# Designing a minibinder against an HTH arsR-type domain-containing protein

The target is an HTH arsR-type domain-containing protein from Microbacterium.

Target sequence: MVRAGIIGYIRNHGASTRGEIATGTSLAVPTVAKALQALTSSGMLIADPPLEQAVRGQRIKYTVNDAAVSEMYFQLGIAIGEL

Starting binder sequence: SSSSSSSSEEEILILALIMKAISYLQSLIKKAKKNPTEELVKKAAEVLKYLKQTYETLVGDDDEIKKQIDKLEKEVNEVVKMYKKLRKAS

Backbone model:
Amino acid sequence: MVRAGIIGYIRNHGASTRGEIATGTSLAVPTVAKALQALTSSGMLIADPPLEQAVRGQRIKYTVNDAAVSEMYFQLGIAIGEL
Amino acid sequence: SSSSSSSSEEEILILALIMKAISYLQSLIKKAKKNPTEELVKKAAEVLKYLKQTYETLVGDDDEIKKQIDKLEKEVNEVVKMYKKLRKAS
């Protein structure tokens, strides 16, 4: 579960770059890049600078959108009577 | 916690929630096949919706879970059709 692993890494290490995440999770850089794009597009991660403002070669740091991730957990958990 | 990789803890929580949701939805579908009430069908559709969202957003790369969700979606569609047919007949 690549995406969940990346969220866990960033939560414990703080704002992180793609390279730091790949090293810390022992995942290939292309695998991490794909997951970061998906998680950022869904609002689970926050890119700094925002991806639409990033220039070529700029190092982007990712943080977890804790409110969005928590809402994802709570809506399913409540629906099945686990929360 | 800090003694295990952070990815392991998050992965365990997500997987546990998804597996519980699958089990709960299977139970709803079983009940709805016996007696397709509006309440059961609406609840099954709601759980399926959030299960799919959670999988697609936080997982996305587990073929076994994907297969189970696809099967559940097909079954929910079946009980929805059963309910609609009964509603038209009444």

All structures here are computer models, and all effects on binding are predicted from them rather than measured.

## 1. Phenylalanine in place of Leu58

Per the model, phenylalanine in place of Leu58, in the binder's second helix, probably impairs recognition of the target severely. Leucine rests against the target's Met44 and Met72. The ring also reaches target Ile7 and Val69, but binder Glu10 and Thr57 lose hydrogen bonds, and Thr54 leaves target Met72. The extra bulk seems to unsettle its neighbours.

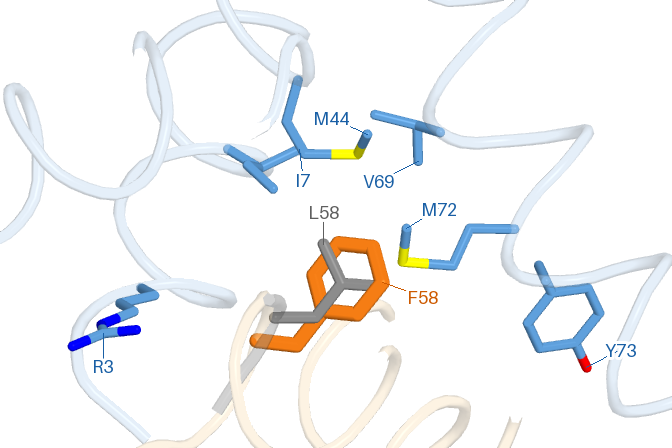
Phenylalanine (orange) in place of Leu58 (gray), with target residues in blue, including Ile7, Met44, Val69 and Met72. Here and below, any dashes link polar atoms that lie close in one sampled model; the text goes by what most predictions agree on, which may be fewer bonds.

## 2. Methionine in place of Leu13

Methionine in place of Leu13, in the first helix, is predicted to leave an about equally good binder. Leucine has no lasting target contact here, and methionine only grazes the target's Tyr73. Binder Glu10 loses its hydrogen bond to that tyrosine, apparently at little cost.

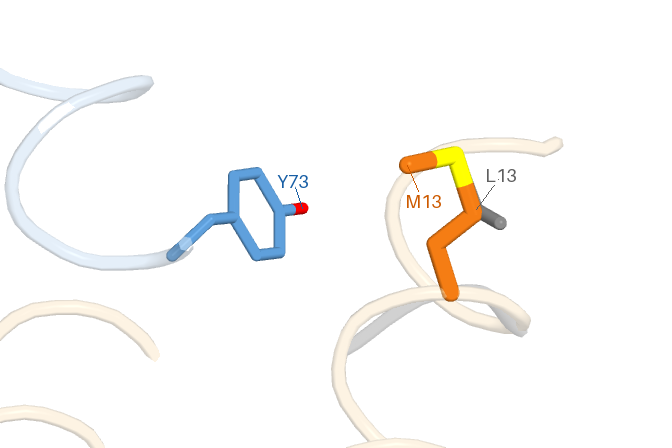
Methionine in place of Leu13, beside target Tyr73.

## 3. Asparagine in place of Ser6, tryptophan in place of Thr57

The variant with asparagine in place of Ser6 and tryptophan in place of Thr57 shows reduced predicted binding. Loop residue 6 gives up its hydrogen bond and packing with target Asn12. Tryptophan keeps threonine's contacts with target Met44 and Met72 and adds Ser42, but its backbone no longer bonds to target Arg3. Either change could be responsible.

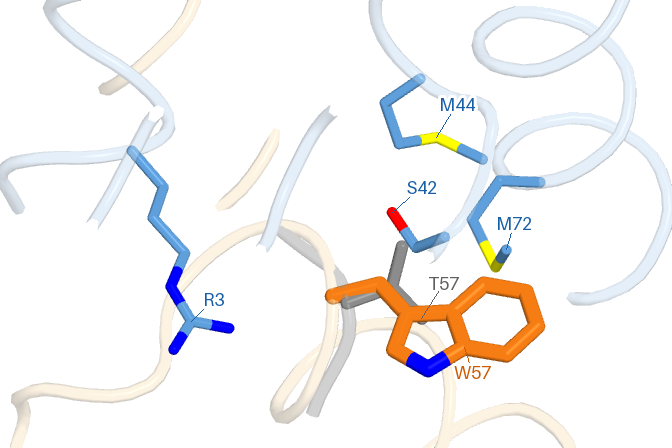
Tryptophan in place of Thr57, with target Arg3, Ser42, Met44 and Met72.

## 4. Methionine in place of Glu56

Per the model, methionine in place of Glu56, in the second helix, probably leaves recognition intact. Both residues hydrogen-bond to target Arg3 through their backbone, which may be why the side chain matters little. The neighbouring bond from binder Thr57 to that arginine disappears without evident penalty.

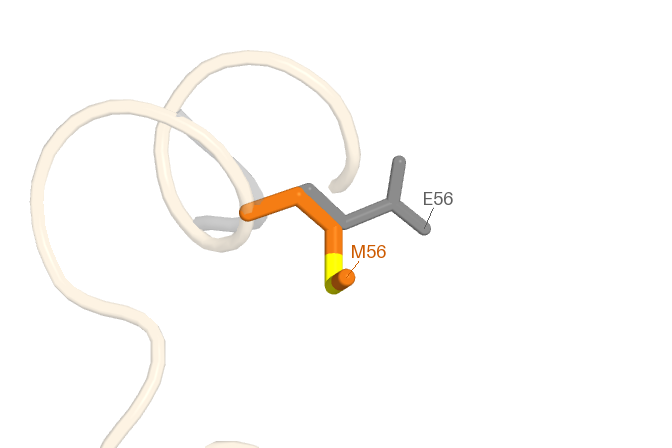
Methionine in place of Glu56, with no target residue near enough to draw.

## 5. Asparagine in place of Leu51

Asparagine in place of Leu51, in the second helix, is expected to leave the binder about as strong as before. Either side chain merely brushes target Leu76, so a polar group probably sacrifices little interface packing. Elsewhere, binder Leu13 settles against target Tyr73.

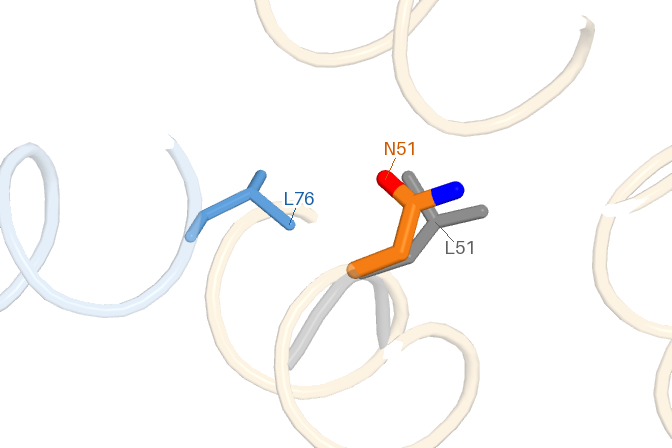
Asparagine in place of Leu51, near target Leu76.

## 6. Arginine in place of Lys20, asparagine in place of Glu46

The variant with arginine in place of Lys20 and asparagine in place of Glu46, one in each of the first two helices, shows essentially unchanged computed binding. Arginine stays positive and preserves the salt bridge to target Glu82, while residue 46 only skims target Ala79 in either form. Binder Lys43 and Tyr50 lose their contacts with that alanine, and binder Gln53 shifts from target Gln75 to Met72, with little net effect.

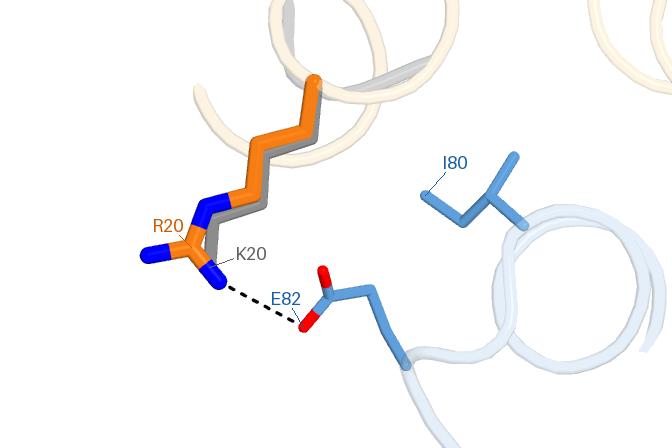
Arginine in place of Lys20, with target Ile80 and Glu82.

## 7. Aspartate in place of Glu11, serine in place of Thr57

Per the model, aspartate in place of Glu11 together with serine in place of Thr57 probably impairs recognition greatly. In the first helix, aspartate still meets target Met1 and Ala4, and trades packing on target Gly5 for a hydrogen bond to its backbone. Serine, lacking threonine's methyl group, loses firm contact with target Met44 and Met72, as well as the bond to Arg3. Poorer packing on the methionines is a plausible cause, though the two changes cannot be separated.

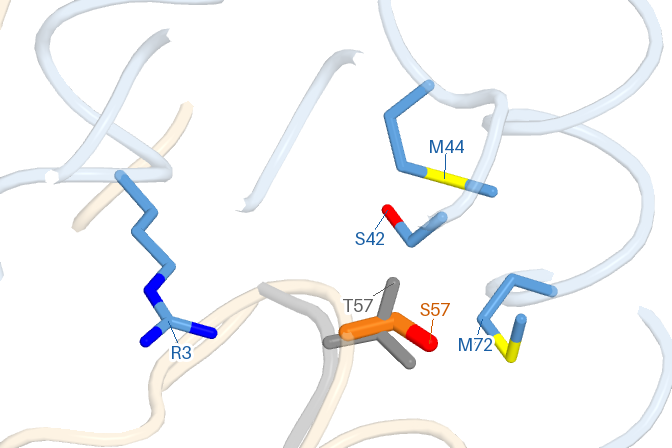
Serine in place of Thr57, with target Arg3, Ser42, Met44 and Met72.

## 8. Glycine in place of Asn35

Glycine in place of Asn35 leaves a binder of about equal predicted strength. Neither residue at this loop position makes a persistent contact with the target, which fits the lack of effect.

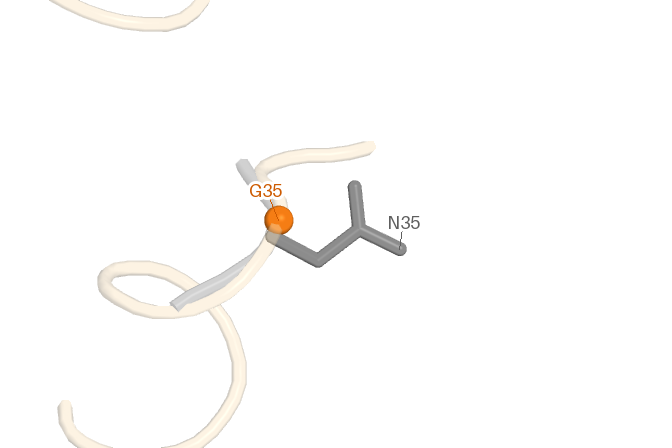
Glycine in place of Asn35, with no target residue close enough to show.

## 9. Aspartate in place of Leu17

The variant with aspartate in place of Leu17, in the first helix, shows sharply reduced modelled binding. Leucine lies against target Tyr73 and Leu76, whereas aspartate hardly reaches them. A short, charged side chain probably both forfeits packing and is costly to strip of water beside this nonpolar surface. Binder Gln53, Thr54 and Thr57 also lose contacts.

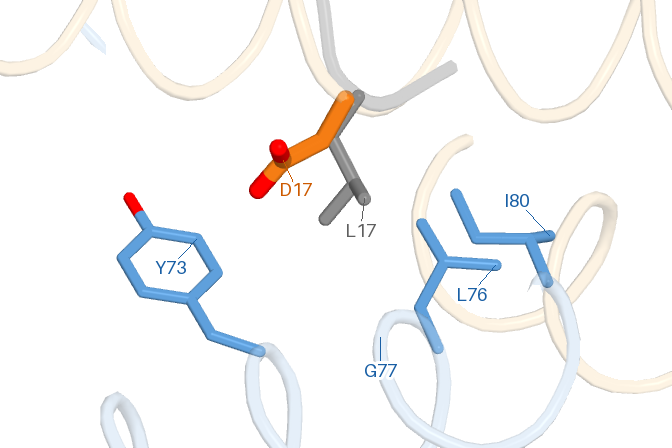
Aspartate in place of Leu17, with target Tyr73, Leu76, Gly77 and Ile80.

## 10. Aspartate in place of Glu10, methionine in place of Lys43

Per the model, aspartate in place of Glu10 with methionine in place of Lys43 probably leaves recognition intact. In the first helix, the shorter acid keeps the salt bridge to target Arg11 and the contact with Gly8, but lets go of target Ala4, Ile7 and Tyr73. In the second, methionine cannot make lysine's hydrogen bond to the backbone of target Ala79. These lost contacts appear dispensable.

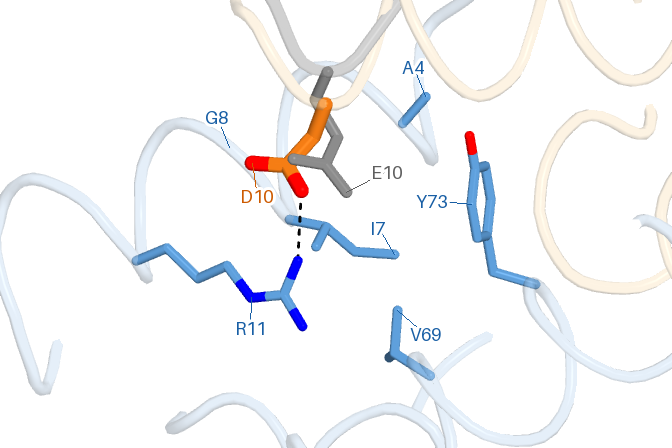
Aspartate in place of Glu10, with target Ala4, Ile7, Gly8, Arg11 and Tyr73.

## 11. Asparagine in place of Gln53

Asparagine in place of Gln53, in the second helix, is predicted to leave a comparable binder. The shorter amide drops the hydrogen bond to target Gln75 and only lightly touches Met72. Water can satisfy such amides too, which may explain why the bond is worth little.

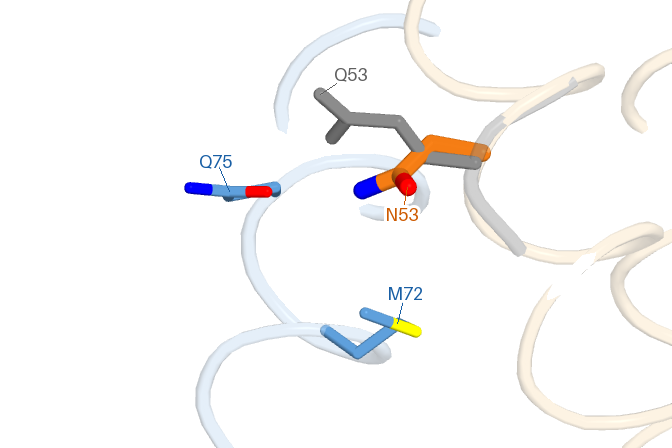
Asparagine in place of Gln53, with target Met72 and Gln75.

## 12. Tyrosine in place of Glu10, leucine in place of Asp61

The variant with tyrosine in place of Glu10 and leucine in place of Asp61 shows reduced predicted binding. Tyrosine still covers target Ala4, Ile7 and Gly8, but lacks glutamate's salt bridge to Arg11 and hydrogen bond to Tyr73. In the loop after the second helix, aspartate bonds to the backbone of target Val2, whereas leucine finds no stable partner. The loss cannot be assigned to either change alone.

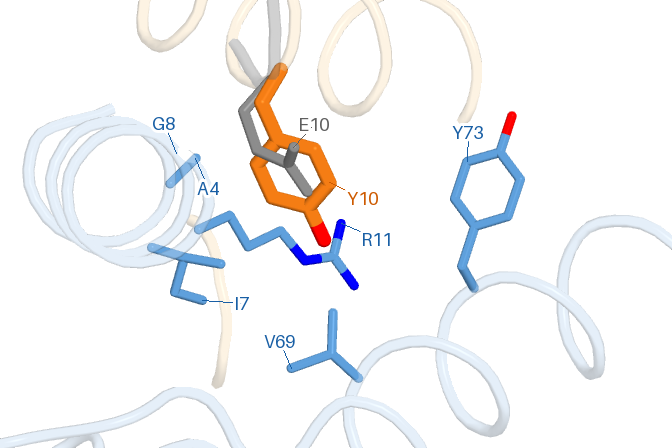
Tyrosine in place of Glu10, with target Ala4, Ile7, Gly8, Arg11 and Tyr73.

## 13. Aspartate in place of Glu56, glutamate in place of Asp62

Per the model, aspartate in place of Glu56 with glutamate in place of Asp62 probably enhances recognition. Residue 56 keeps its backbone bond to target Arg3. In the loop, Asp62 has no steady partner, but the longer glutamate lies against target Met1 and hydrogen-bonds to its backbone. Binder Asp61 also closes on that methionine. The contacts point to position 62, although no variant isolates it. This variant replaces the starting design as the parent sequence.

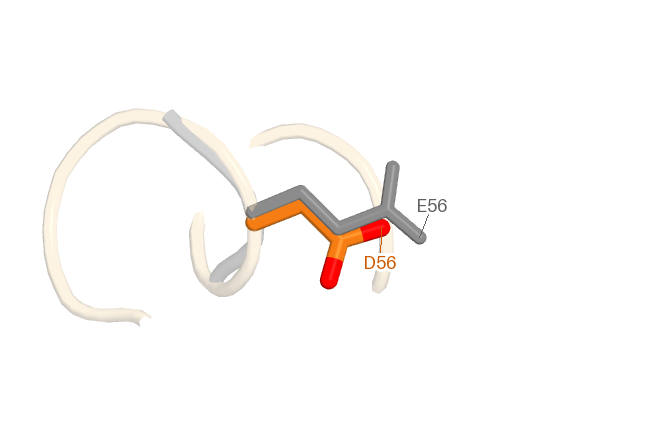
Aspartate in place of Glu56, with no target residue near enough to appear.

## 14. Phenylalanine in place of Leu58

In the new parent sequence, phenylalanine in place of Leu58 is predicted to leave a much weaker binder. It keeps leucine's contacts with target Met44, Met72 and Tyr73, and adds Ile7, Val69 and a backbone bond with Ala4. However, binder Asp61 loses its packing on target Met1, and Glu62 its hydrogen bond there. As in variant 1, the ring seems to gain contacts at its neighbours' expense.

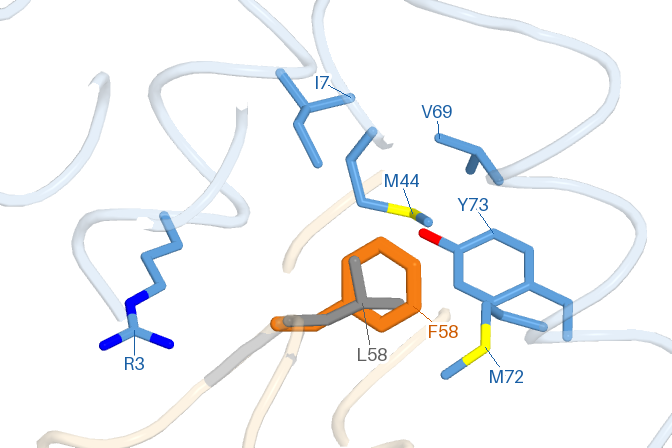
Phenylalanine in place of Leu58, with target Ile7, Met44, Val69, Met72 and Tyr73.

## 15. Methionine in place of Leu13

The variant with methionine in place of Leu13 shows about the same computed binding as the parent sequence. Leucine now rests on target Tyr73, and the similarly nonpolar methionine does likewise. Binder Glu10 again loses its bond to that tyrosine without apparent harm.

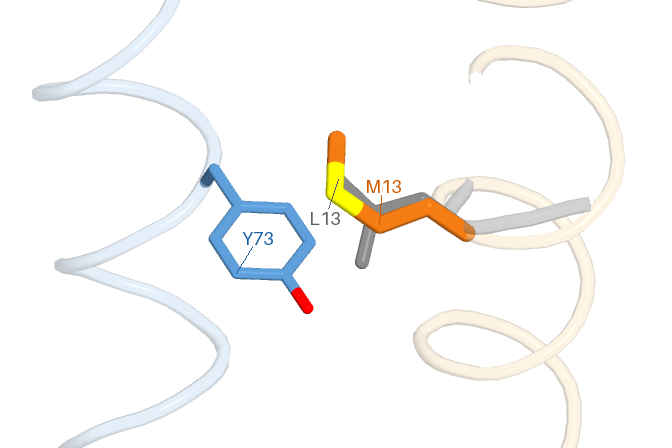
Methionine in place of Leu13, next to target Tyr73.

## 16. Glutamate in place of Ile14

Per the model, glutamate in place of Ile14, in the first helix, probably impairs recognition severely. Isoleucine fits against target Met1, Ala4 and Tyr73. Glutamate loses the alanine and gains a hydrogen bond to the tyrosine, while binder Glu10 and Asp61 lose hydrogen bonds of their own. The new bond probably cannot repay placing a charge in largely nonpolar surroundings.

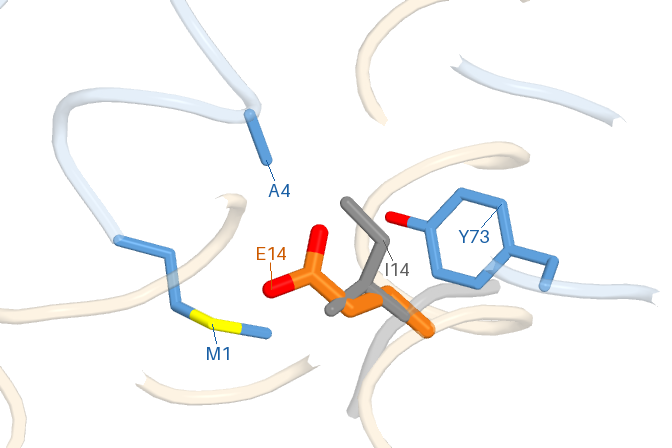
Glutamate in place of Ile14, with target Met1, Ala4 and Tyr73.

## 17. Phenylalanine in place of Glu10

Phenylalanine in place of Glu10 is predicted to leave a stronger binder, and the change is carried forward. Glutamate's salt bridge to target Arg11 and hydrogen bond to Tyr73 give way to ring packing against target Ala4, Ile7, Arg11 and Val69. Covering this mostly nonpolar patch appears to be worth more than the polar bonds. Tyrosine in variant 12 does not pack against target Arg11 or Val69, but that result could reflect either its hydroxyl or the accompanying loss of binder Asp61.

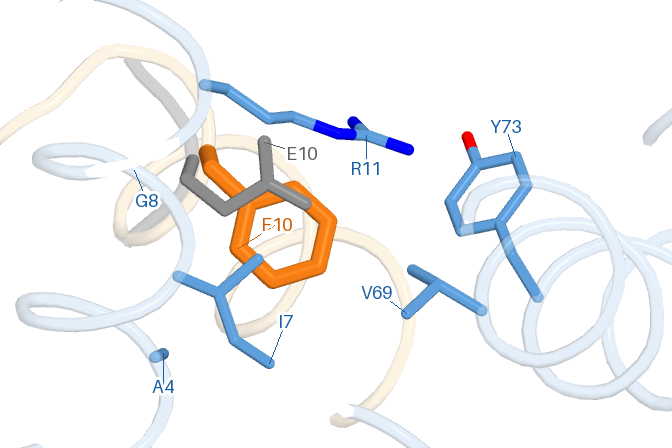
Phenylalanine in place of Glu10, with target Ala4, Ile7, Arg11, Val69 and Tyr73.

## What this target wants from a binder

The best design carries Phe10, Asp56 and Glu62, and is predicted to bind far better than the starting one.

Final binder sequence: SSSSSSSSEFEILILALIMKAISYLQSLIKKAKKNPTEELVKKAAEVLKYLKQTYDTLVGDEDEIKKQIDKLEKEVNEVVKMYKKLRKAS

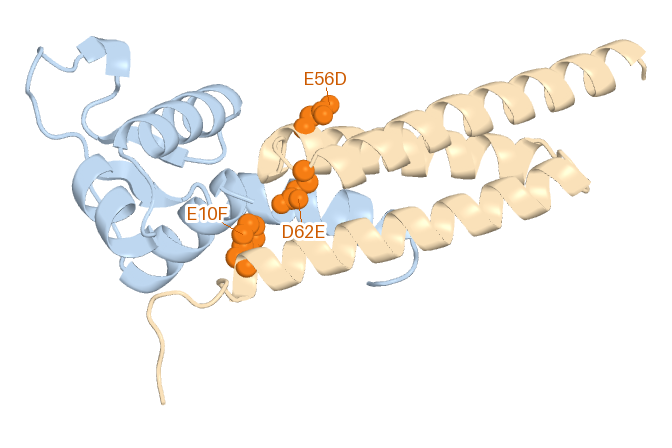
The final complex, with the target pale blue, the binder pale orange and the side chains changed from the start as orange spheres.

The predictions favor a nonpolar face built from two helices. On the first, binder Phe10 covers the target's patch around Ala4, Ile7 and Val69, while aliphatic Ile14 and Leu17 meet target Met1, Tyr73 and Leu76. On the second, binder Thr57 and Leu58 suit target Met44 and Met72 at their present size. Binder Ala21, Tyr24, Val47 and Tyr50 extend the packing over target Leu76, Ala79 and Ile80, though no variant tests them.

Among polar groups, the models favor the loop's Asp61 and Glu62, which hydrogen-bond to the backbone at the start of the target chain, and they retain a positive residue 20 opposite target Glu82. Binder positions 13, 35, 43, 46, 51, 53 and 56 tolerate the changes tried.

The predictions argue against acids at binder positions 14 and 17 and phenylalanine at 58. Less certainly, because the changes come in pairs, they also argue against resizing Thr57 or making residue 61 nonpolar.